Researcher: The target is a bacterial DUF35 domain-containing protein: MNNEIQEKLEKLAIMKSIPFCVGCYREAPTGFCPSCGSDDLAKFVRGEGMGWGTDWIIRSIVESELTPVNVDAAFENLIRSCYEENVSVLWMTLDAVTVAKEMDPVSWDIAKSEWLSQEEEEGIVKTFDNGASYFWCHELEKLLDAE

The starting design is a 77-residue minibinder: SKEERMEAIIQEMKAIFKERLDLRHRLRQLRAGVERVGPGSRNGQSYIAQAAEIEVQLEVLKGQLRAARAEYEEVSQ

Predicted structure:
């Protein structure tokens, strides 16, 4: 599932790009530079730029078409669905999530990161920027089916 | 009913998630304890043994969660 999405995104990125010779600074649509004959070519995407590989193109496509998962809200909602809403502290009834996040934010962030790693392993979410943002795999699949 | 079965599986998955979260927190506390008292100490060895048991439990629960997700997908069809 996750590998299939990646492969389809790589194919899409190639389809949306034109081979480009960095040394001669010109497009090479045949796969060979018309000036020097090189087949060691970067990729050019009109209106976006030039670069090596497909990763930057995939990020551009996904970020332009989809909204990243609000991982903070999603994790908080998951926790709220699993635990009691309130905790009693002396005479006070307090929101449990608020208390947990305020009193031990490191433990909260670790649990969130572990959850995201698990969801990625299971093919539910995917990241293209080393975990800075995530996207739902079902939305990526929908995007790819529309193409 | 199909809906009752699906809800039961969701509650199972939530329970597994909650237990794994609790065990991961306990594991971190045990590992901090090892650093505090030293791995060669009597208490450090006890913490290491308890941590190893929790790691086995976490792996079992991971398999159970994966199985529950697969059952949910099957029932939902």
């Amino acid at each position: 599932m996750n590998n299939e999405i990646q492969e389809k995104l790589e194919k899409l990125a190639i389809m949306k790009s034109i081979p480009f010779c960095v040394g001669c600074y010109r497009e090479a649509p045949t796969g060979f530079c018309p000036s020097c004959g090189s087949d060691d070519l970067a990729k050019f995407v009109r209106g976006e730029g030039m670069g090596w590989g497909t990763d930057w193109i995939i990020r551009s496509i996904v970020e332009s078409e989809l909204t990243p998962v609000n991982v903070d809200a999603a994790f908080e909602n998951l926790i709220r669905s699993c635990y009691e809403e309130n905790v009693s502290v002396l005479w006070m009834t307090l929101d449990a999530v608020t208390v947990a996040k305020e009193m031990d934010p490191v433990s909260w962030d670790i649990a969130k990161s572990e959850w995201l790693s698990q969801e990625e392993e299971e093919g539910i979410v995917k990241t293209f920027d080393n975990g800075a943002s995530y996207f739902w795999c079902h939305e990526l699949e929908k995007l790819l089916d529309a193409e | 009913s199909k809906e009752e079965r699906m809800e039961a599986i969701i509650q199972e998955m939530k329970a597994i998630f909650k237990e794994r979260l609790d065990l991961r927190h306990r594991l971190r506390q045990l590992r901090a304890g090892v650093e505090r008292v030293g791995p060669g100490s009597r208490n450090g060895q006890s913490y290491i043994a308890q941590a190893a048991e929790i790691e086995v439990q976490l792996e079992v629960l991971k398999g159970q969660l994966r199985a529950a997700r697969a059952e949910y997908e099957e029932v939902s069809q």

How does it sit?

Modeller: All structures and binding effects here are computed predictions, not measurements. On the binder's first helix, K14, F17, K18 and L21 cover a largely hydrophobic target patch of L78, I79, S81, C82 and Y83, while R24 and R28 pair with target E114 and D104. On its second helix, K62, R66 and R69 form salt bridges with the target's cluster of E119, E121 and E122.

Researcher: This design is our first parent. Its A15 has no steady target contact, and R24 lies against target E114. Is A15P/R24Y worse at binding?

Modeller: Yes, it is predicted to be far worse. No reliable pose emerges. Proline may disrupt the helix and tyrosine removes a positive charge, but their effects cannot be separated.

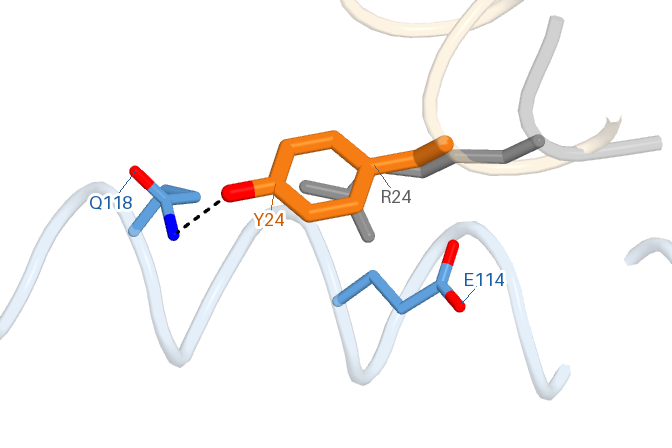
R24Y is shown near target E114 and Q118, with the old side chain gray, the new one orange and target residues blue. In every panel, a dashed line is a polar contact in that particular model; a bond that most other predictions lack is treated as absent in the text.

Researcher: Binder H25 grazes target D104 and S107, and R66 bridges to target E121 and E122. Does H25D/R66H bind more tightly or more loosely?

Modeller: Neither; predicted binding is about the same, so the parent stays. D25 makes no steady contact, H66 hydrogen-bonds to target E122, and binder L65 meets target Q118. These contacts may offset the lost salt bridges.

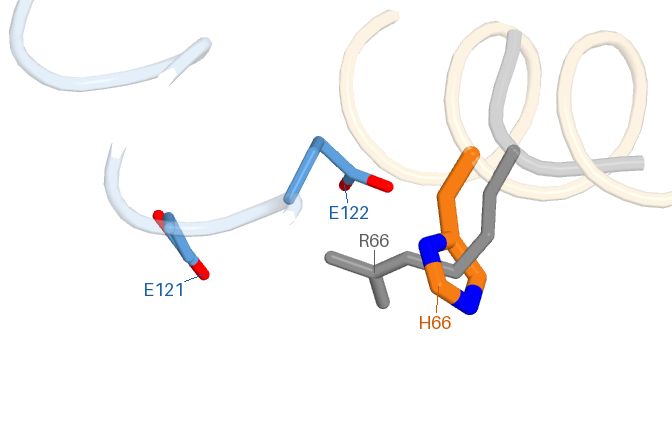
R66H is shown with target E121 and E122.

Researcher: Binder D22, on the first helix, has no steady target partner. Would D22T hurt the grip?

Modeller: No, it is expected to improve it, and this becomes the parent. T22 has no steady partner either, and binder R28 loses its bridge to target D104, so the contacts do not explain the gain.

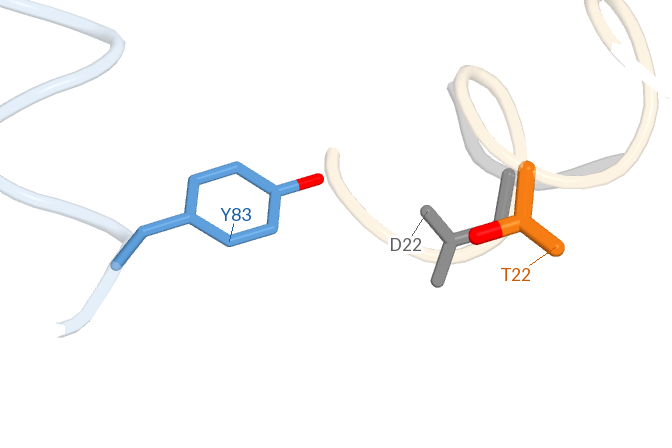
D22T is shown near target Y83.

Researcher: Binder R20 only brushes target Q118. Does binding survive R20Y intact?

Modeller: No, predicted binding weakens sharply. The binder sits differently, and Y20 finds no lasting contact. A rigid aromatic ring may fit poorly where arginine can bend.

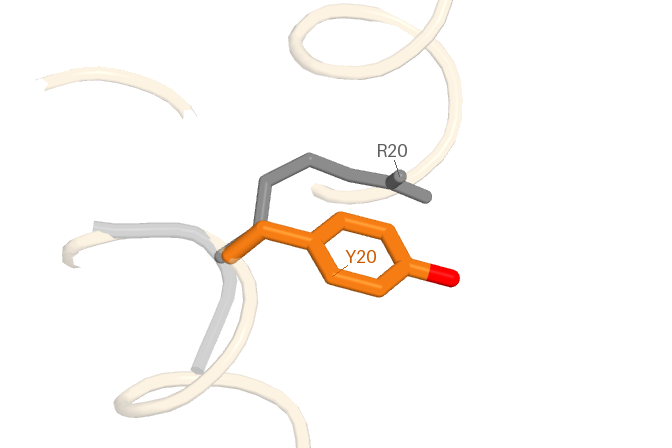
R20Y is shown with the old binder laid onto the new pose.

Researcher: Binder L65 has no steady contact, while R66 pairs with target E121 and E122. Is L65N/R66H a help, a hindrance or neither?

Modeller: Neither, by the prediction, and the parent stays. N65 hydrogen-bonds to target E122, H66 disengages, and binder R24 loses its bridge to target E114. Compensation may come from binder R20 engaging target Q118 and E122, and binder F17 reaching target W115.

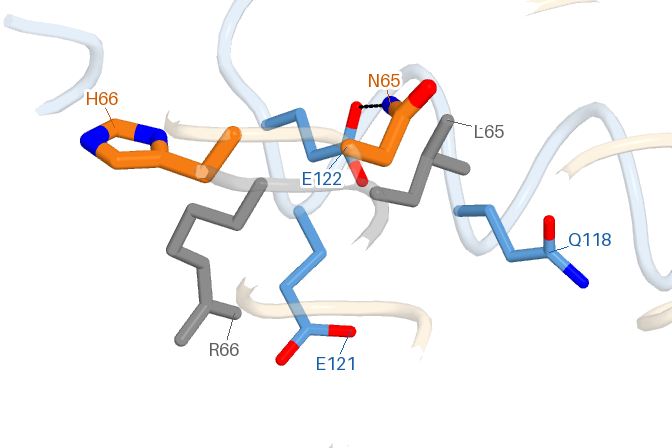
L65N/R66H is shown with target Q118, E121 and E122.

Researcher: R24V/L65Q/R66Y changes those same positions, plus the arginine paired with target E114. Is it worse than the parent?

Modeller: Yes, far worse in the prediction. The binder cannot be placed with confidence. Since positions 65 and 66 tolerate other substitutions, I suspect the short, uncharged valine at 24, though this step does not isolate it.

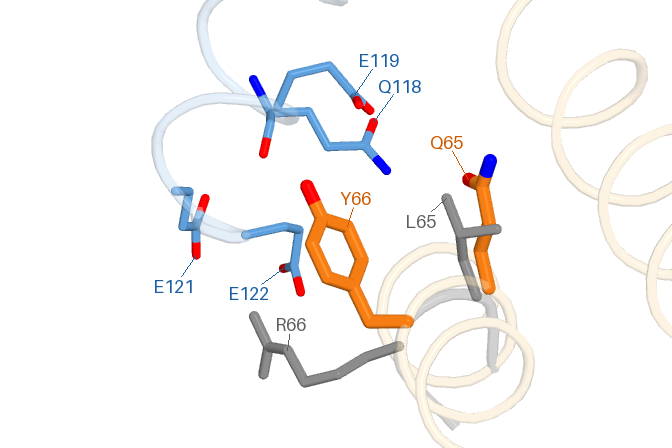
L65Q/R66Y is laid onto the earlier pose, near target Q118, E119, E121 and E122.

Researcher: R24E changes only that partner of target E114. Is binding tighter or looser?

Modeller: Much looser, as modelled. There is no dependable pose. Glutamate would put a negative charge beside target E114, making repulsion a likely contributor.

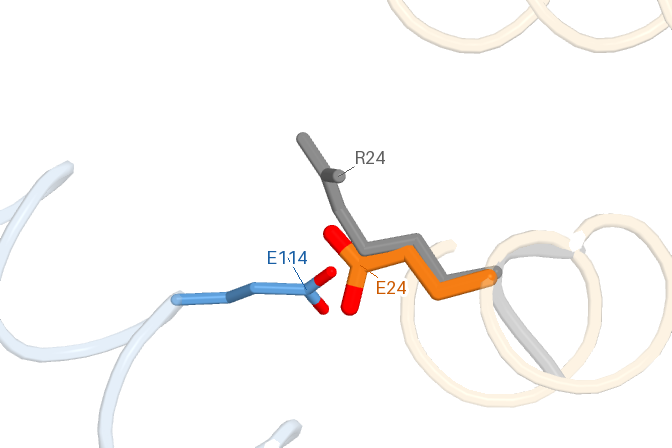
R24E is laid onto the earlier pose, beside target E114.

Researcher: Binder L21 rests against target Y83, and E73 on the second helix has no steady contact. Would L21F/E73A hurt the grip?

Modeller: No, the predicted grip improves, and both substitutions enter the parent. F21 nestles against target F75, L78 and I79, while binder F17 gives up target I79 and C82. A73 makes no steady contact. The larger ring probably fills the hydrophobic patch better, although a contribution from E73A cannot be excluded.

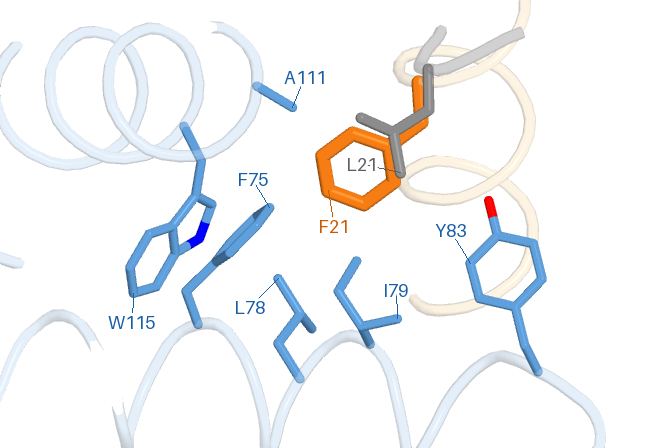
L21F is shown among target F75, L78, I79, Y83, A111 and W115.

Researcher: Binder F17 now touches target L78, R20 hydrogen-bonds to target Q118, and A52 has no steady partner. Does binding survive F17M/R20I/A52E?

Modeller: Yes, it is predicted to stay about level, so the parent is kept. M17 still touches target L78, suggesting another hydrophobic side chain can serve there. I20 only grazes target Q118, and E52 stays unengaged. Binder R24 trades its bridge to target E114 for a hydrogen bond to target Q118.

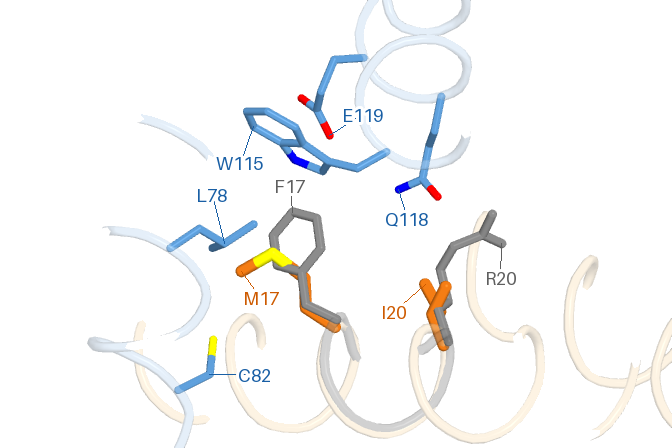
F17M/R20I is shown with target L78, C82, W115, Q118 and E119.

Researcher: Binder K14 contacts target S81 and C82, while R24 and K62 pair with target E114 and E121. What is your verdict on K14R/R24K/K62Y?

Modeller: A large predicted hindrance. R14 keeps target S81 but loses C82, K24 scarcely reaches target E114, and Y62 leans on target E122 without a salt bridge. Positive charge alone may be insufficient at 24, but the other substitutions could share the blame.

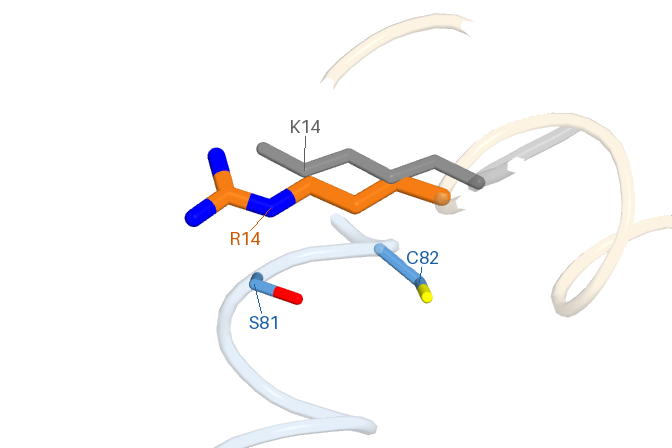
K14R is shown with target S81 and C82.

Researcher: R24D/R66H replaces the binder arginines paired with target E114 and with E121 and E122. Does it bind worse than the parent?

Modeller: Yes, computed binding is far worse. The pose changes, leaving D24 in faint contact with target C82 and Y83, and H66 without a partner. R66H is tolerated in earlier combinations, which points to the acid at 24.

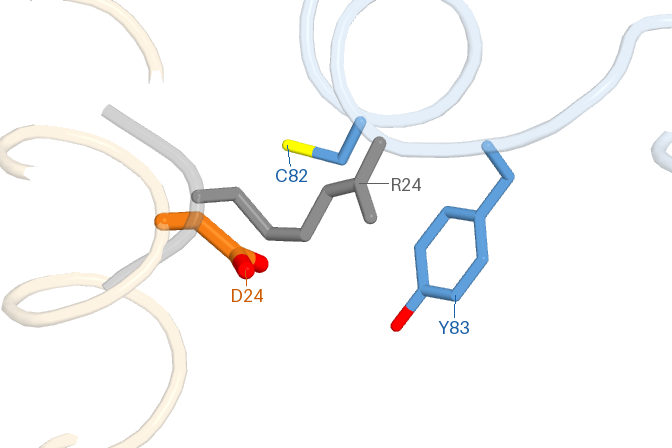
R24D is shown near target C82 and Y83, with the old binder laid onto the new pose.

Researcher: Binder K18 holds target C82 and Y83. R24 and R28 both bridge to target E114, with R28 also against target I110. Is K18R/R24H/R28P tighter or looser?

Modeller: Far looser, the prediction says. In a rearranged complex, R18 pairs with target E114 and E121, H24 meets target C82 and Y83, and P28 has no steady contact. Losing both arginines may unseat the helix, and proline may distort it.

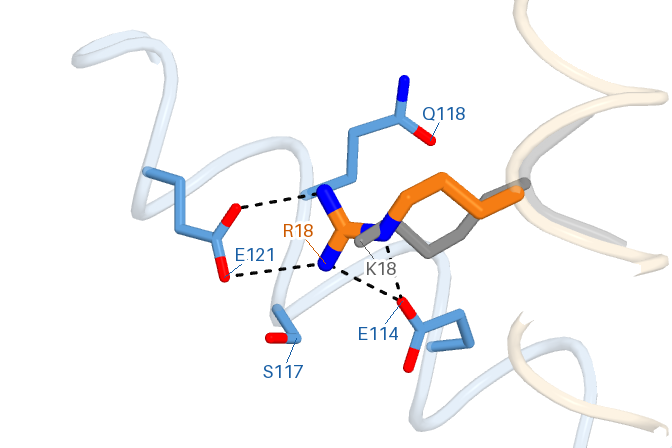
K18R is shown near target E114, S117, Q118 and E121, with the old binder laid onto the new pose.

Researcher: Binder F17 touches target L78, and R69 pairs with target E119 while lying against target I124. Would F17N/R69Y hurt the grip?

Modeller: Yes, it is expected to weaken it greatly. The binder shifts, with N17 just skimming target L78 and E119, and Y69 against target H138. The loss of either the hydrophobic contact or the salt bridge could be responsible.

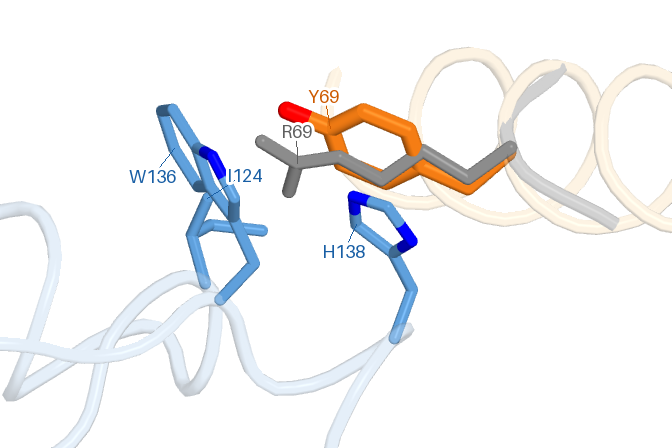
R69Y is shown near target I124, W136 and H138, with the old binder laid onto the new pose.

Researcher: Binder R24, K62 and R69 pair with target E114, E121 and E119, respectively. Does binding survive R24N/K62R/R69Y intact?

Modeller: No, modelled binding falls steeply. No trustworthy arrangement emerges. Removing a positive charge from each helix probably suits this acidic surface poorly.

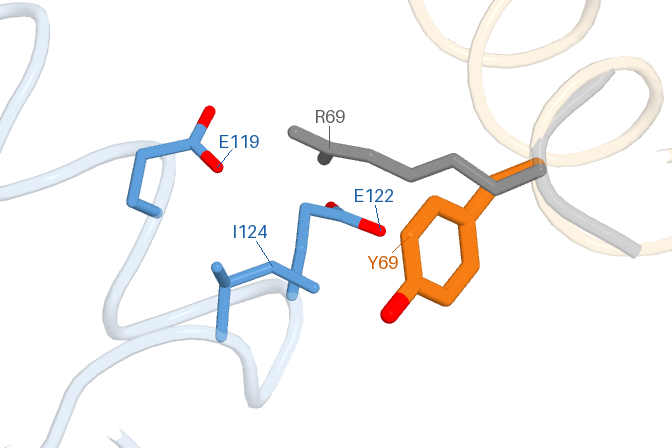
R69Y is laid onto the earlier pose, near target E119, E122 and I124.

Researcher: Binder F17 and R20 contact target L78 and Q118, while binder E74 has no steady partner. Does F17M/R20I/E74A help or hinder?

Modeller: Neither, really, in the prediction, and the parent stands. Again M17 keeps target L78, I20 brushes target Q118, and binder R24 swaps its salt bridge for a hydrogen bond to that glutamine, perhaps compensating. A74 remains unengaged.

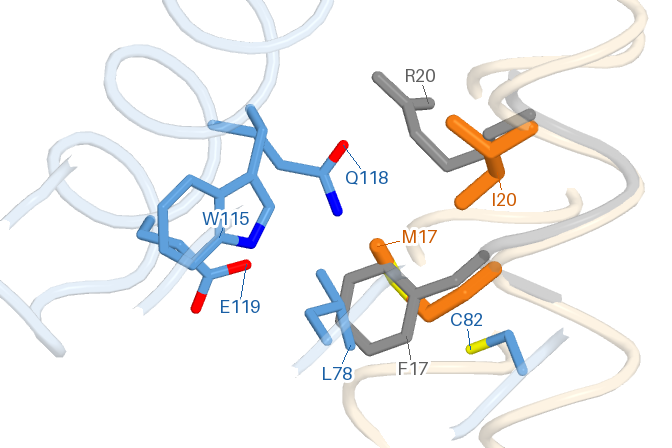
F17M/R20I is shown beside target L78, C82, W115, Q118 and E119.

Researcher: Binder R20 engages target Q118, R28 engages target I110 and E114, and R66 engages target E121 and E122. Is R20H/R28H/R66A worse?

Modeller: Yes, it is predicted to be much worse. The binder adopts another pose, where H20 hydrogen-bonds to target Y83 and neither H28 nor A66 holds a contact. Shedding three arginines together likely costs too much electrostatic attraction.

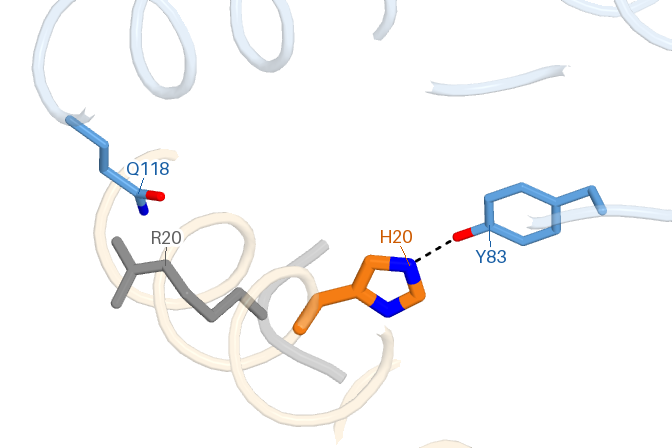
R20H is shown with target Y83 and Q118.

Researcher: Binder K62 bridges to target E121. Does K62R alone bind more tightly or more loosely?

Modeller: Neither; it is expected to bind about as well, so the parent is unchanged. R62 reaches both target E121 and E122. The added bridge may be worth little because water competes for surface charges.

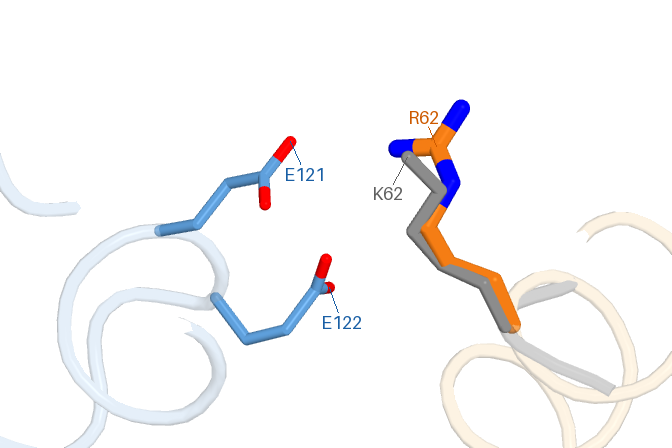
K62R is shown with target E121 and E122.

Researcher: Binder T22 and Q57 lack steady contacts, and K62 pairs with target E121. Would T22D/Q57R/K62R hurt the grip?

Modeller: No, predicted binding improves, and all three are carried forward. D22 now rests against target Y83 and hydrogen-bonds to it, R62 bridges to target E121 and E122, and R57 has no steady contact. Binder R20 gains a bridge to target E119, and binder K18 shifts its hydrogen bonding from target C82 to Y83, while binder K14 loses some contact.

K62R alone is neutral, and threonine beats aspartate at 22 in an earlier parent, so the benefit may depend on context or on R57's added charge. No single substitution can take the credit.

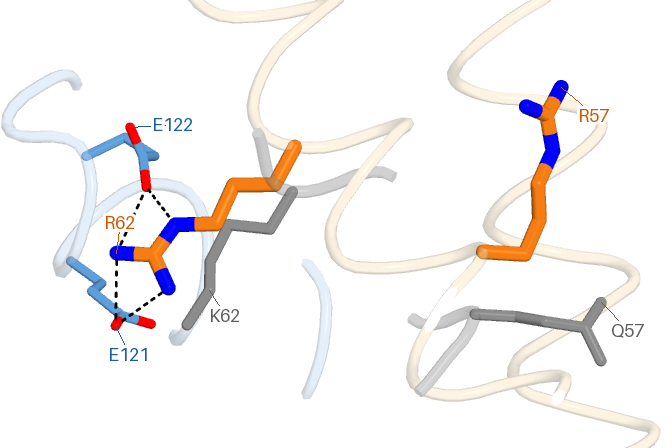
Q57R/K62R is shown with target E121 and E122.

Researcher: Which design is best overall?

Modeller: The one from that step: SKEERMEAIIQEMKAIFKERFDLRHRLRQLRAGVERVGPGSRNGQSYIAQAAEIEVRLEVLRGQLRAARAEYAEVSQ

It differs from the start by L21F/Q57R/K62R/E73A, with position 22 back to aspartate. It is predicted to bind far better than the start, with a confidently modelled interface.

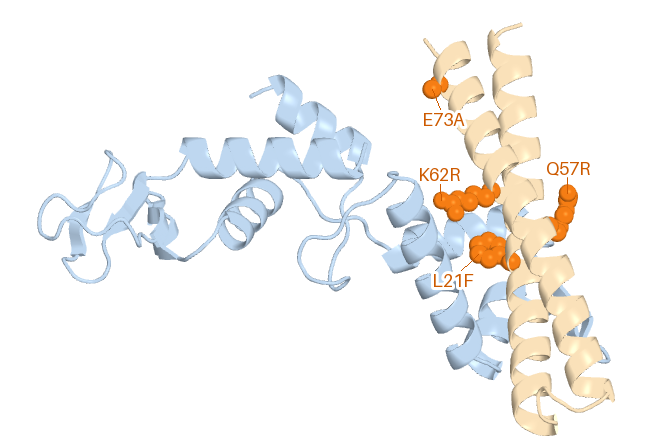
The final complex is shown with the target pale blue, the binder pale orange and side chains that differ from the start as orange spheres.

Researcher: What does this target want from a binder?

Modeller: The predictions favor hydrophobic contact flanked by long, positive side chains. Binder F21 covers target F75, L78, I79 and Y83, and phenylalanine or methionine at 17 meets target L78. Binder K14, K18 and D22 line the target's S81 to Y83 stretch, although the preference at 22 seems to depend on context.

For the acidic surface, they favor binder arginines at 24 and 28 facing target E114, lysine or arginine at 62 facing target E121, and arginine at 69 facing target E119. Binder position 66 is more forgiving, and 20 accepts isoleucine in the combinations seen.

Above all, they argue against replacing binder R24. Every variant lacking it fares far worse, though only R24E isolates the position, and its salt bridge can lapse harmlessly while the arginine remains. They also disfavor tyrosine at 20 and, less certainly because the substitutions come in groups, asparagine at 17, tyrosine at 69, prolines in the first helix and the removal of several positive charges at once.